# Designing a minibinder against a Deinococcus RelE/ParE toxin

The surface this binder covers is made of a strand near the target's N-terminus and the helical face beside it. The target is a RelE/ParE family toxin from a Deinococcus type II toxin-antitoxin system, and the binder is a 78-residue miniprotein.

Target sequence: MPTHTIAFDPGAQADLNKLDPTTRTQIDKALVRLASNPNLGKPLKKPLAGLYSLHAARKRYRIVYDIDTASATITVLAIGARQSGKRSDPYATTRRRA

Starting binder: MKEEELRRKVIEIIESDGISVVYIPDEDGPLLNAFGLLSEETIEEIRKVADEAGYELQVAKIENPPYTLLYMEKKKEQ

This is the structural model for those sequences.
Amino acid sequence: MPTHTIAFDPGAQADLNKLDPTTRTQIDKALVRLASNPNLGKPLKKPLAGLYSLHAARKRYRIVYDIDTASATITVLAIGARQSGKRSDPYATTRRRA
Amino acid sequence: MKEEELRRKVIEIIESDGISVVYIPDEDGPLLNAFGLLSEETIEEIRKVADEAGYELQVAKIENPPYTLLYMEKKKEQ
Repeated sequence: MPTHTIAFDPGAQADLNKLDPTTRTQIDKALVRLASNPNLGKPLKKPLAGLYSLHAARKRYRIVYDIDTASATITVLAIGARQSGKRSDPYATTRRRA
Repeated sequence: MKEEELRRKVIEIIESDGISVVYIPDEDGPLLNAFGLLSEETIEEIRKVADEAGYELQVAKIENPPYTLLYMEKKKEQ
């Protein structure tokens, strides 16, 4: 099965660069697993329907991503700690960037 | 084969292609960040070495900037 290539939207790249080294390692592990199995995450509901979310770093973080099966590409849209109602919440961040 | 020897062999393979690589320690197995995109031939060479050592290789290719993450997880013993 072809391994999916990962691309980062500019905001997601910034999210990745803000992570402390320990968290970055856990996100990197999640990304490797995701590239091998793009359906590892869960489909999201409105208003983010069509996108996916994967928990990482002992479920403290979420990776929001899109899948393009035709090009075998995963686009990461946001990475952030699970903090409902906060500006840094990855679901809220993804809505702002969309 | 011990994890350190596996890590060293994999690093040598990557560096022979002219690509720099950083080792990131992890409790479950080696995580490597190669600063370039590895060919499928090189990935398969690494997979063989990992399999011989009892590790499963997982790979992510990143487009921008271009780099390759390699994670070798020890296979569960029965």

Every structure and outcome here is computed, and none has been measured. A script picks mutations in the binder, and each variant is compared with the parent, the leading design at that point.

## The sheet against the target's helix

The first variant changes isoleucine 24 to phenylalanine. Ile24, on the binder's first strand, rests against the target's Thr25. Predicted affinity is essentially unchanged, and the parent stays. The ring only grazes Thr25, while the binder's Tyr71 gains a hydrogen bond to the target's Lys29.

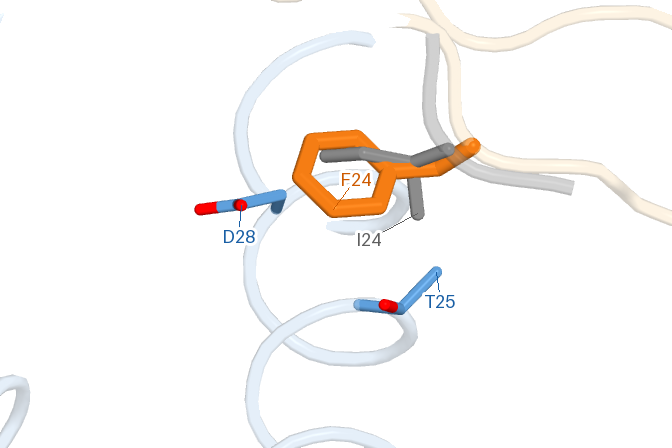
Isoleucine 24 to phenylalanine near the target's Thr25 and Asp28, with the old side chain gray, the new one orange and target residues blue. Dashes in these pictures mark polar contacts in a single prediction; the text counts only contacts that most of the models share.

Next comes alanine 60 to valine, on the third strand, where the alanine's methyl group meets the target's Val32. Predicted affinity falls sharply. The model cannot place this binder reliably, which suggests there is no room for a branched side chain here.

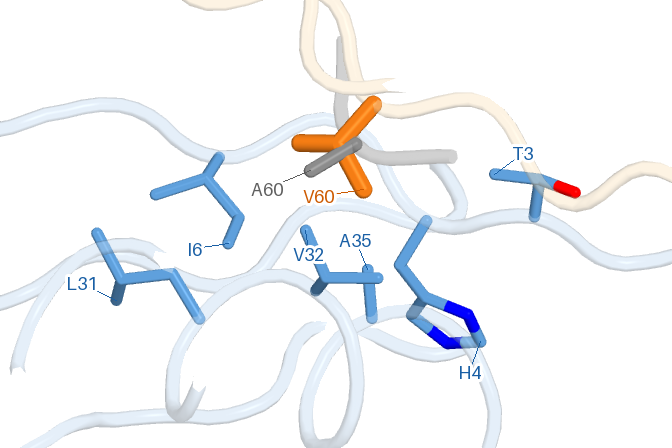
Alanine 60 to valine among the target's Ile6, Leu31, Val32 and Ala35.

Alanine 60 to aspartate tests the same contact with Val32. The calculation strongly disfavors it, again without settling on a complex. Aspartate is also larger than alanine, and would probably bury a charge against a nonpolar surface.

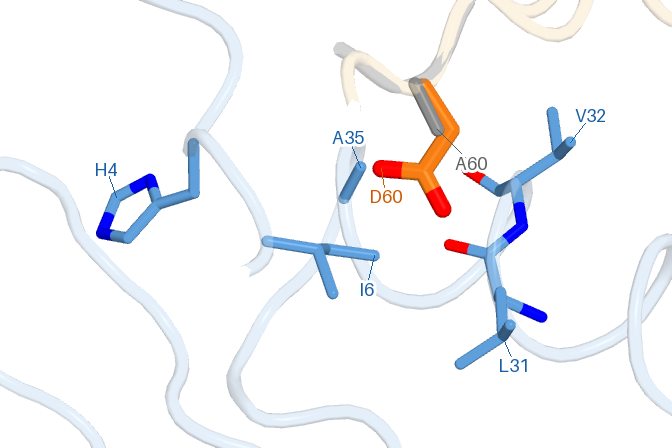
Alanine 60 to aspartate, overlaid on the parent's pose, with the target's Ile6, Leu31, Val32 and Ala35.

## The strand edge and its neighbors

One variant pairs glutamate 63 to tyrosine with tyrosine 67 to phenylalanine. Glu63, in a loop, lies against the target's Thr5 and shares a backbone hydrogen bond with its Ile6. Tyr67, on the fourth strand, brushes the target's Phe8, Leu16 and Arg24. Predicted binding is weaker. Tyr63 keeps the old contacts, but Phe67 skims only Arg24. The binder's Pro65 settles against the target's Gln13, and its Asn64 loses a hydrogen bond to the Phe8 backbone, so the loop may have shifted.

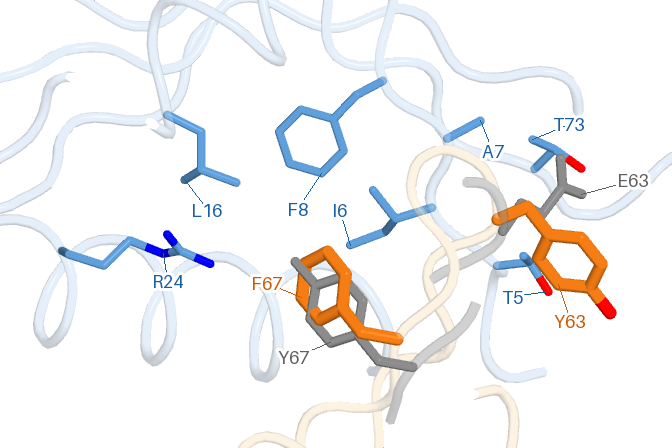
Glutamate 63 to tyrosine and tyrosine 67 to phenylalanine, with the target's Thr5, Ile6, Phe8, Leu16 and Arg24.

Leucine 31 to glutamine, alanine 60 to arginine and proline 65 to leucine arrive together. Leu31, on the second strand, lightly touches the target's Thr25, Asp28, Lys29 and Val32. Ala60 meets Val32, and Pro65 grazes the target's Gln13. Predicted affinity is far lower, with no dependable placement. Arg60 is the natural suspect given the other replacements there, though it is not isolated.

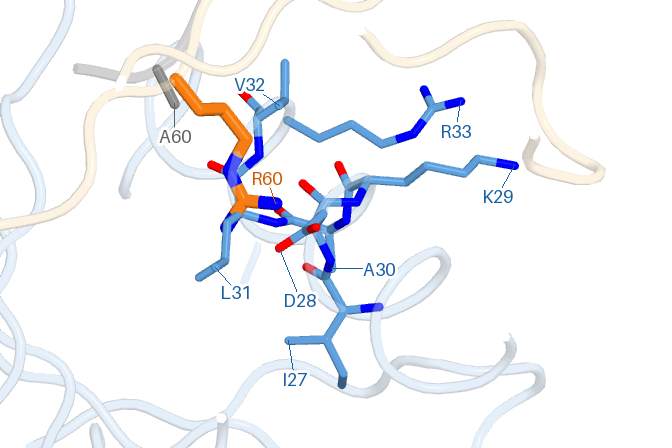
Alanine 60 to arginine, overlaid on the parent's pose, near the target's Asp28, Leu31 and Val32.

Glutamine 58 to leucine alters a third-strand residue that skims the target's Val32, Arg33 and Ser36. Predicted affinity rises, and this variant becomes the parent. Leu58 sits firmly against Val32, probably covering that hydrophobic side chain better than a polar amide can.

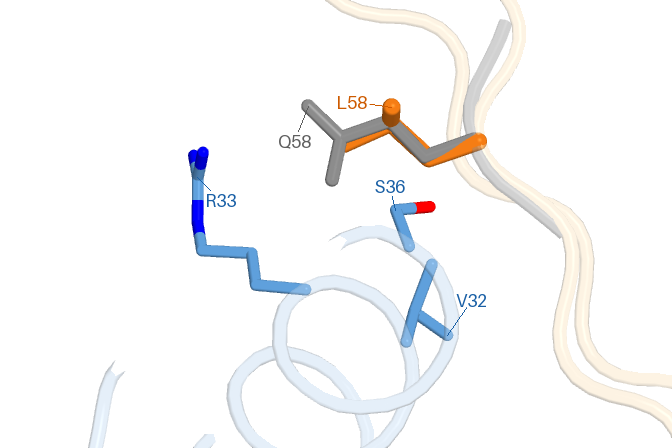
Glutamine 58 to leucine beside the target's Val32, Arg33 and Ser36.

Aspartate 26 to tyrosine comes with glutamate 63 to histidine. Asp26, in a loop, leans on the target's Lys29 and forms a salt bridge with it, while Glu63 contacts the target's Thr5 and Ile6. Predicted binding is much weaker. His63 preserves its contacts, but Tyr26 trades Lys29 for the target's Thr25, making the lost charge pair the likelier cause.

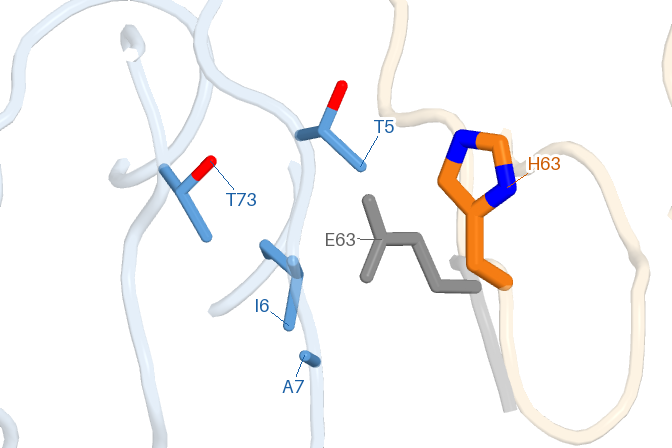
Glutamate 63 to histidine alongside the target's Thr5, Ile6 and Ala7.

## Around the target's Lys29 and Val32

Leucine 31 to asparagine is combined with valine 59 to leucine. Both original residues make only glancing contacts: Leu31 with the target's Thr25, Asp28 and Lys29, and third-strand Val59 with its Thr3, Val32, Ala35 and Ser36. The calculation disfavors the pair. The new side chains remain peripheral, and the binder's Tyr67 gains a hydrogen bond to the target's Arg24. However, its Leu58 loses close contact with Val32, which may explain the decline.

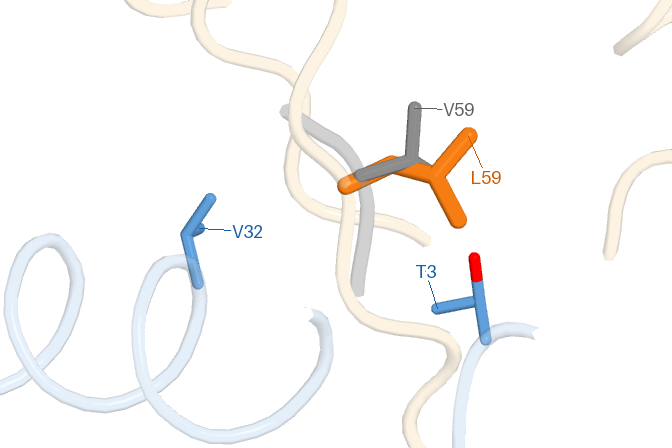
Valine 59 to leucine near the target's Thr3 and Val32.

The next mutations are methionine 1 to serine and tyrosine 71 to phenylalanine. Met1 has no lasting contact with the target, while Tyr71, on the fourth strand, lies against the target's Lys29. Predicted affinity is higher, and both mutations pass into the new parent. Ser1 stays off the interface and Phe71 still meets Lys29, so the contacts do not explain the gain. Shedding a partly buried hydroxyl could help, but neither mutation is tested alone.

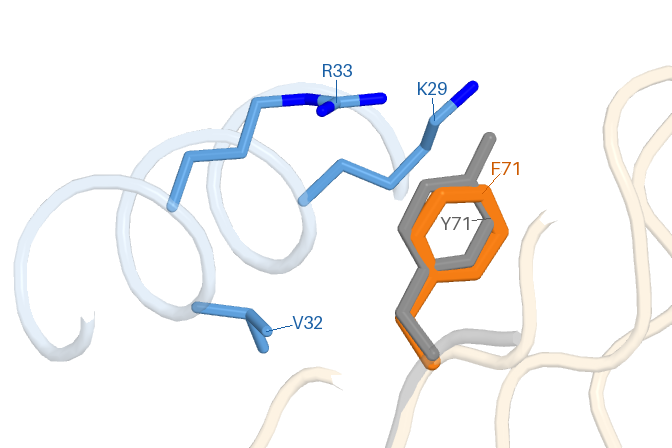
Tyrosine 71 to phenylalanine with the target's Lys29, Val32 and Arg33.

Another variant joins aspartate 26 to serine with isoleucine 62 to aspartate. Asp26 pairs with the target's Lys29, and Ile62, on the third strand, nestles against its Ile6 and Phe8. Predicted affinity drops steeply, and the model finds no convincing arrangement. Removing a salt bridge or pushing a charge into a hydrophobic patch could each be responsible.

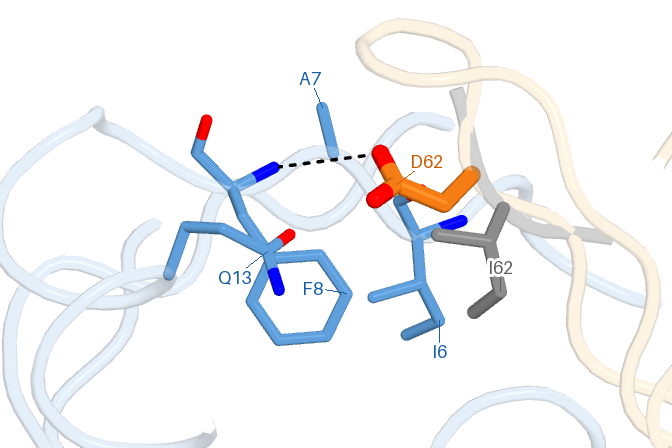
Isoleucine 62 to aspartate near the target's Ile6, Ala7, Phe8 and Gln13.

Isoleucine 24 to valine shortens the side chain resting on the target's Thr25. Predicted binding holds steady, so the parent keeps isoleucine. Valine still reaches Thr25, and the extra carbon appears dispensable.

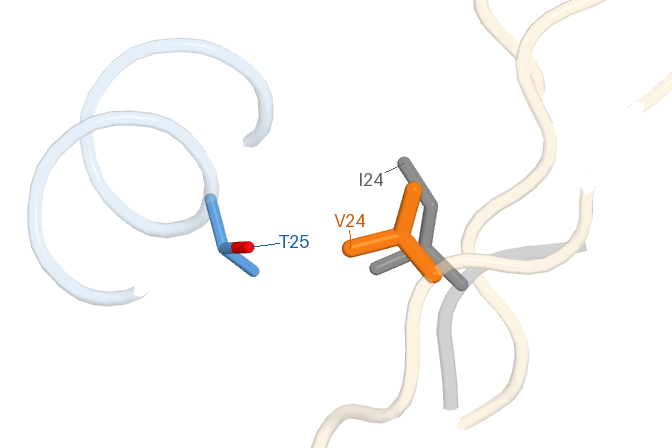
Isoleucine 24 to valine next to the target's Thr25.

Leucine 31 to phenylalanine, leucine 58 to isoleucine and asparagine 64 to leucine form one variant. In the parent, Leu31 skims the target's Thr25, Asp28 and Lys29, Leu58 covers its Val32, and the backbone of loop residue Asn64 hydrogen-bonds to its Gln13. The calculation heavily disfavors this set. Phe31 presses against all four of those helix residues, Ile58 retains Val32, and Leu64 loses the hydrogen bond, only brushing the target's Phe8 and Gln13. Added contact need not help: the ring may crowd the helix, although the three effects cannot be separated.

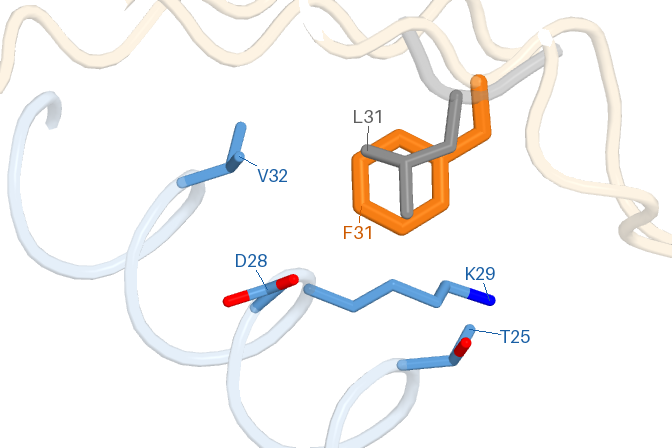
Leucine 31 to phenylalanine facing the target's Thr25, Asp28, Lys29 and Val32.

Next are aspartate 28 to glutamate, leucine 58 to valine and phenylalanine 71 to histidine. The binder's Asp28, in a loop, forms a salt bridge with the target's Lys29. Phe71 lies on that same lysine, and Leu58 on the target's Val32. Predicted affinity falls. Glu28 bridges to both Lys29 and the target's Arg33, and Val58 keeps its contact, but His71 only grazes Lys29 and Val32. Thinner hydrophobic cover plausibly outweighs the added charge pair.

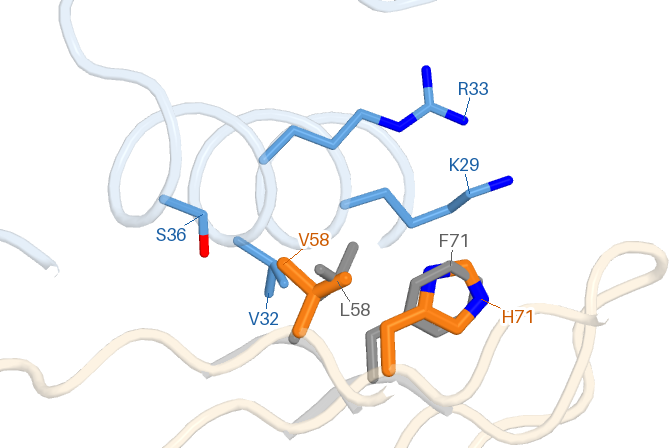
Leucine 58 to valine and phenylalanine 71 to histidine, with the target's Lys29, Val32, Arg33 and Ser36.

Leucine 58 to alanine and isoleucine 62 to valine trim the residues that meet the target's Val32 and its Ile6 and Phe8, respectively. The result is weaker predicted binding. Ala58 just skims the target's Val32 and Ser36, while Val62 keeps Phe8 but loses Ile6. Both side chains seem too short to fill their spaces.

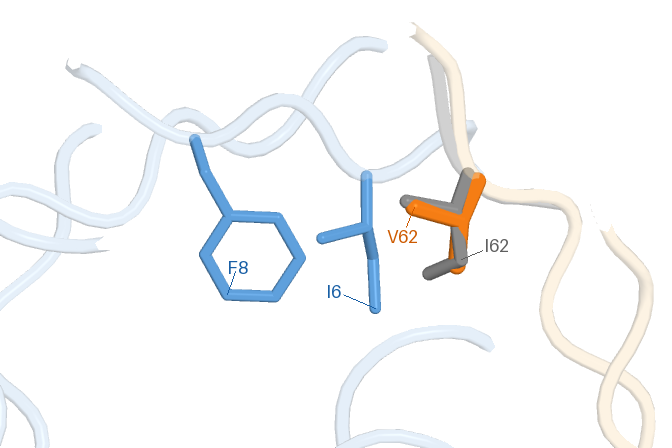
Isoleucine 62 to valine beside the target's Ile6 and Phe8.

Aspartate 28 to tyrosine, leucine 58 to aspartate and leucine 69 to histidine are tried together. The binder's Asp28 pairs with the target's Lys29, and Leu58 covers its Val32. Leu69, on the fourth strand, touches Val32 and the target's own Asp28. Predicted affinity is much lower, and the binder's position becomes uncertain. Losing a salt bridge while making two hydrophobic contacts polar offers several possible causes.

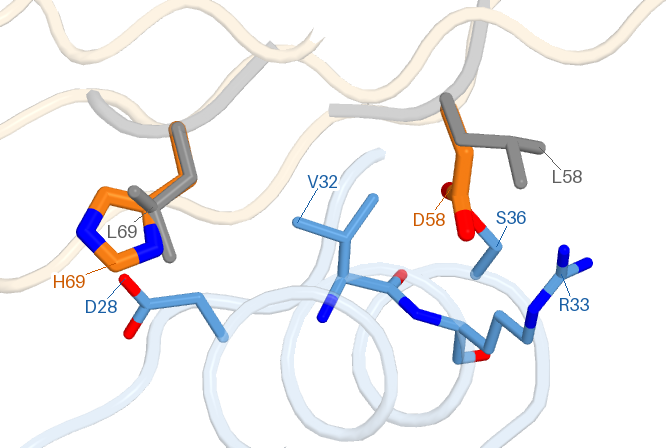
Leucine 69 to histidine and leucine 58 to aspartate, overlaid on the parent's pose, with the target's Asp28, Val32, Arg33 and Ser36.

## The periphery and the target's N-terminal strand

Lysine 74 to proline changes a fourth-strand residue with no persistent target contact. The calculation has no clear preference, and the parent is retained. Pro74 also stays clear of the target, consistent with a position outside the interface.

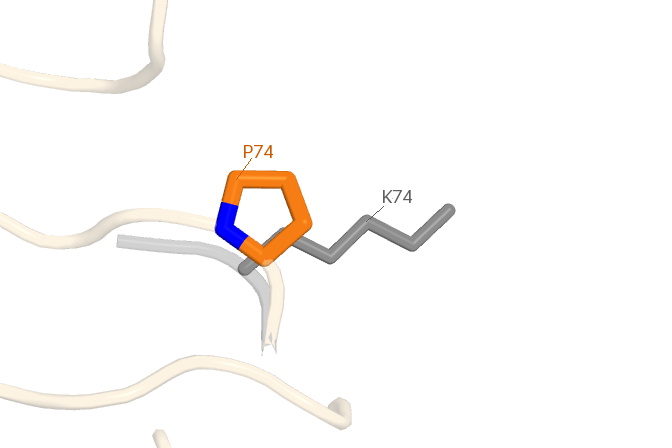
Lysine 74 to proline, with no target residue close enough to draw.

Asparagine 64 to lysine replaces the residue whose backbone hydrogen-bonds to the target's Gln13. Predicted affinity stays about level, leaving the parent in place. Lys64 merely brushes Gln13, so that bond appears to contribute little.

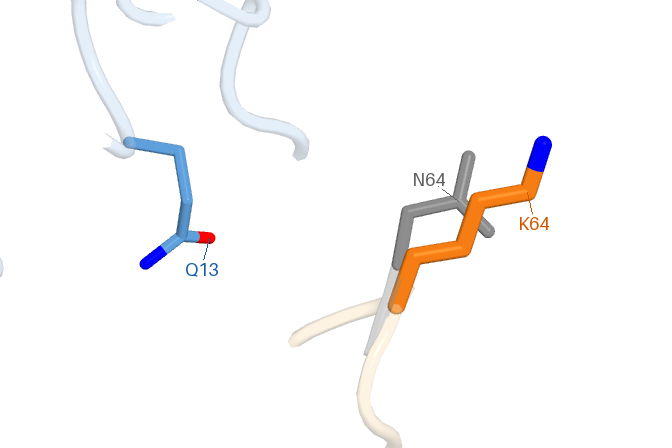
Asparagine 64 to lysine near the target's Gln13.

One variant brings together isoleucine 24 to valine, glutamate 27 to proline and lysine 61 to proline. Ile24 touches the target's Thr25, loop residue Glu27 has no regular contact, and third-strand Lys61 shares a backbone hydrogen bond with the target's Ile6. Predicted binding is stronger, and all three enter the parent. Val24 keeps Thr25, and Pro27 remains off the target. Pro61 preserves the hydrogen bond, which proline can accept through its carbonyl, and adds contacts with the target's Thr3 and Thr5. Since Val24 alone made no difference, the prolines probably account for the gain, through these contacts or a stiffer backbone.

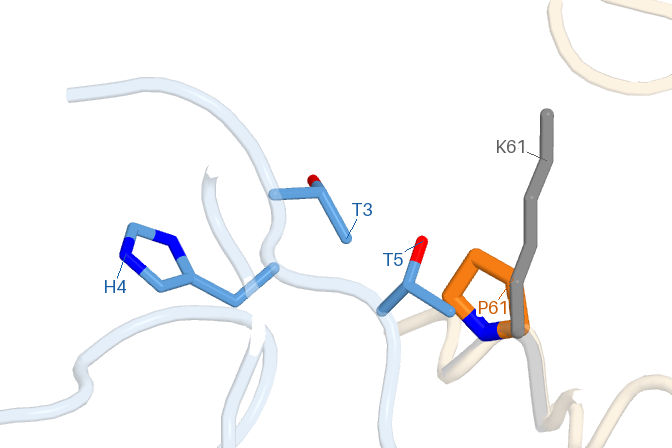
Lysine 61 to proline alongside the target's Thr3, His4 and Thr5.

Aspartate 28 to glutamate returns with tyrosine 55 to phenylalanine and glutamate 63 to leucine. The binder's Asp28 pairs with the target's Lys29, and third-strand Tyr55 makes no sustained contact. Glu63 now rests on the target's Thr5 and Ala7, with its backbone bonded to Ile6. Predicted affinity hardly moves, and the parent stands. Glu28 adds a salt bridge to the target's Arg33, Leu63 keeps the old contacts, and Phe55 stays away, while the binder's Pro61 slips off the target's Thr3. Small gains and losses may cancel.

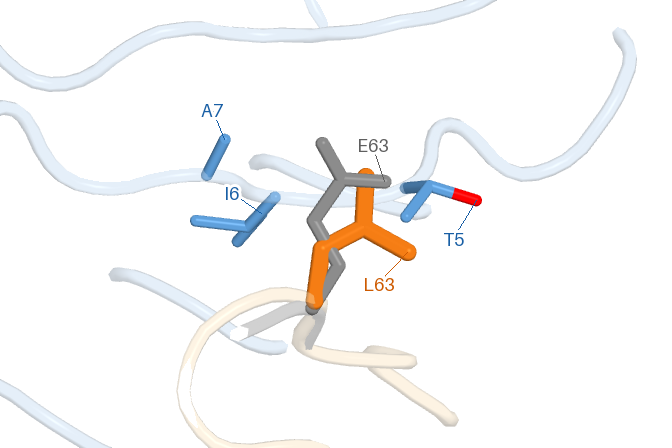
Glutamate 63 to leucine with the target's Thr5, Ile6 and Ala7.

## The whole interface

The best design carries Ser1, Val24, Pro27, Leu58, Pro61 and Phe71. Its predicted affinity is far higher than that of the starting binder, and its interface is modelled with confidence.

Final binder: SKEEELRRKVIEIIESDGISVVYVPDPDGPLLNAFGLLSEETIEEIRKVADEAGYELLVAPIENPPYTLLFMEKKKEQ

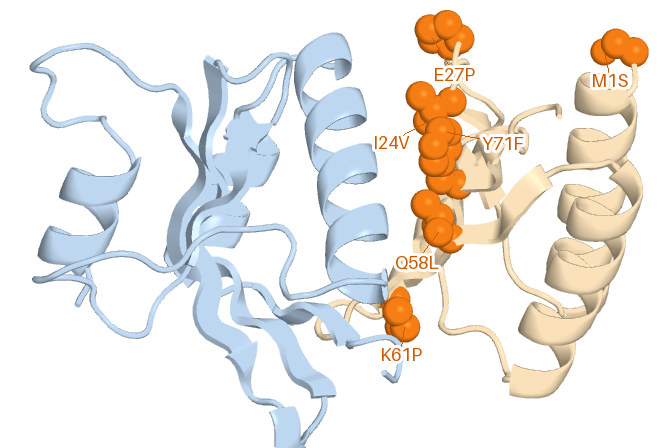
The final complex, with the target pale blue, the binder pale orange and side chains that differ from the start as orange spheres.

Along the target's strand, the predictions favor backbone hydrogen bonds from binder positions 61 and 63 to Ile6, with isoleucine at 62 reaching both Ile6 and Phe8. Proline suits 61, lying against the target's Thr3 and Thr5, although its benefit appears only alongside other mutations.

On the target's helix, they favor nonpolar cover for Val32: leucine at 58, the only mutation to raise predicted affinity on its own, a small alanine at 60, and phenylalanine at 71, which also meets Lys29. The binder's Leu69 rests on the target's Asp28. Around this patch, the binder's Asp26 and Asp28 pair with the target's Lys29, and its Glu73 with Arg33. Positions 24, 64 and 74 tolerate the single substitutions tried.

The clearest thing to avoid is a larger residue at 60. With less certainty, because the mutations come in groups, the predictions also argue against removing the acid at 26, replacing Leu31, shortening the side chains at 58 and 62, or putting polar groups at 58, 62, 69 and 71.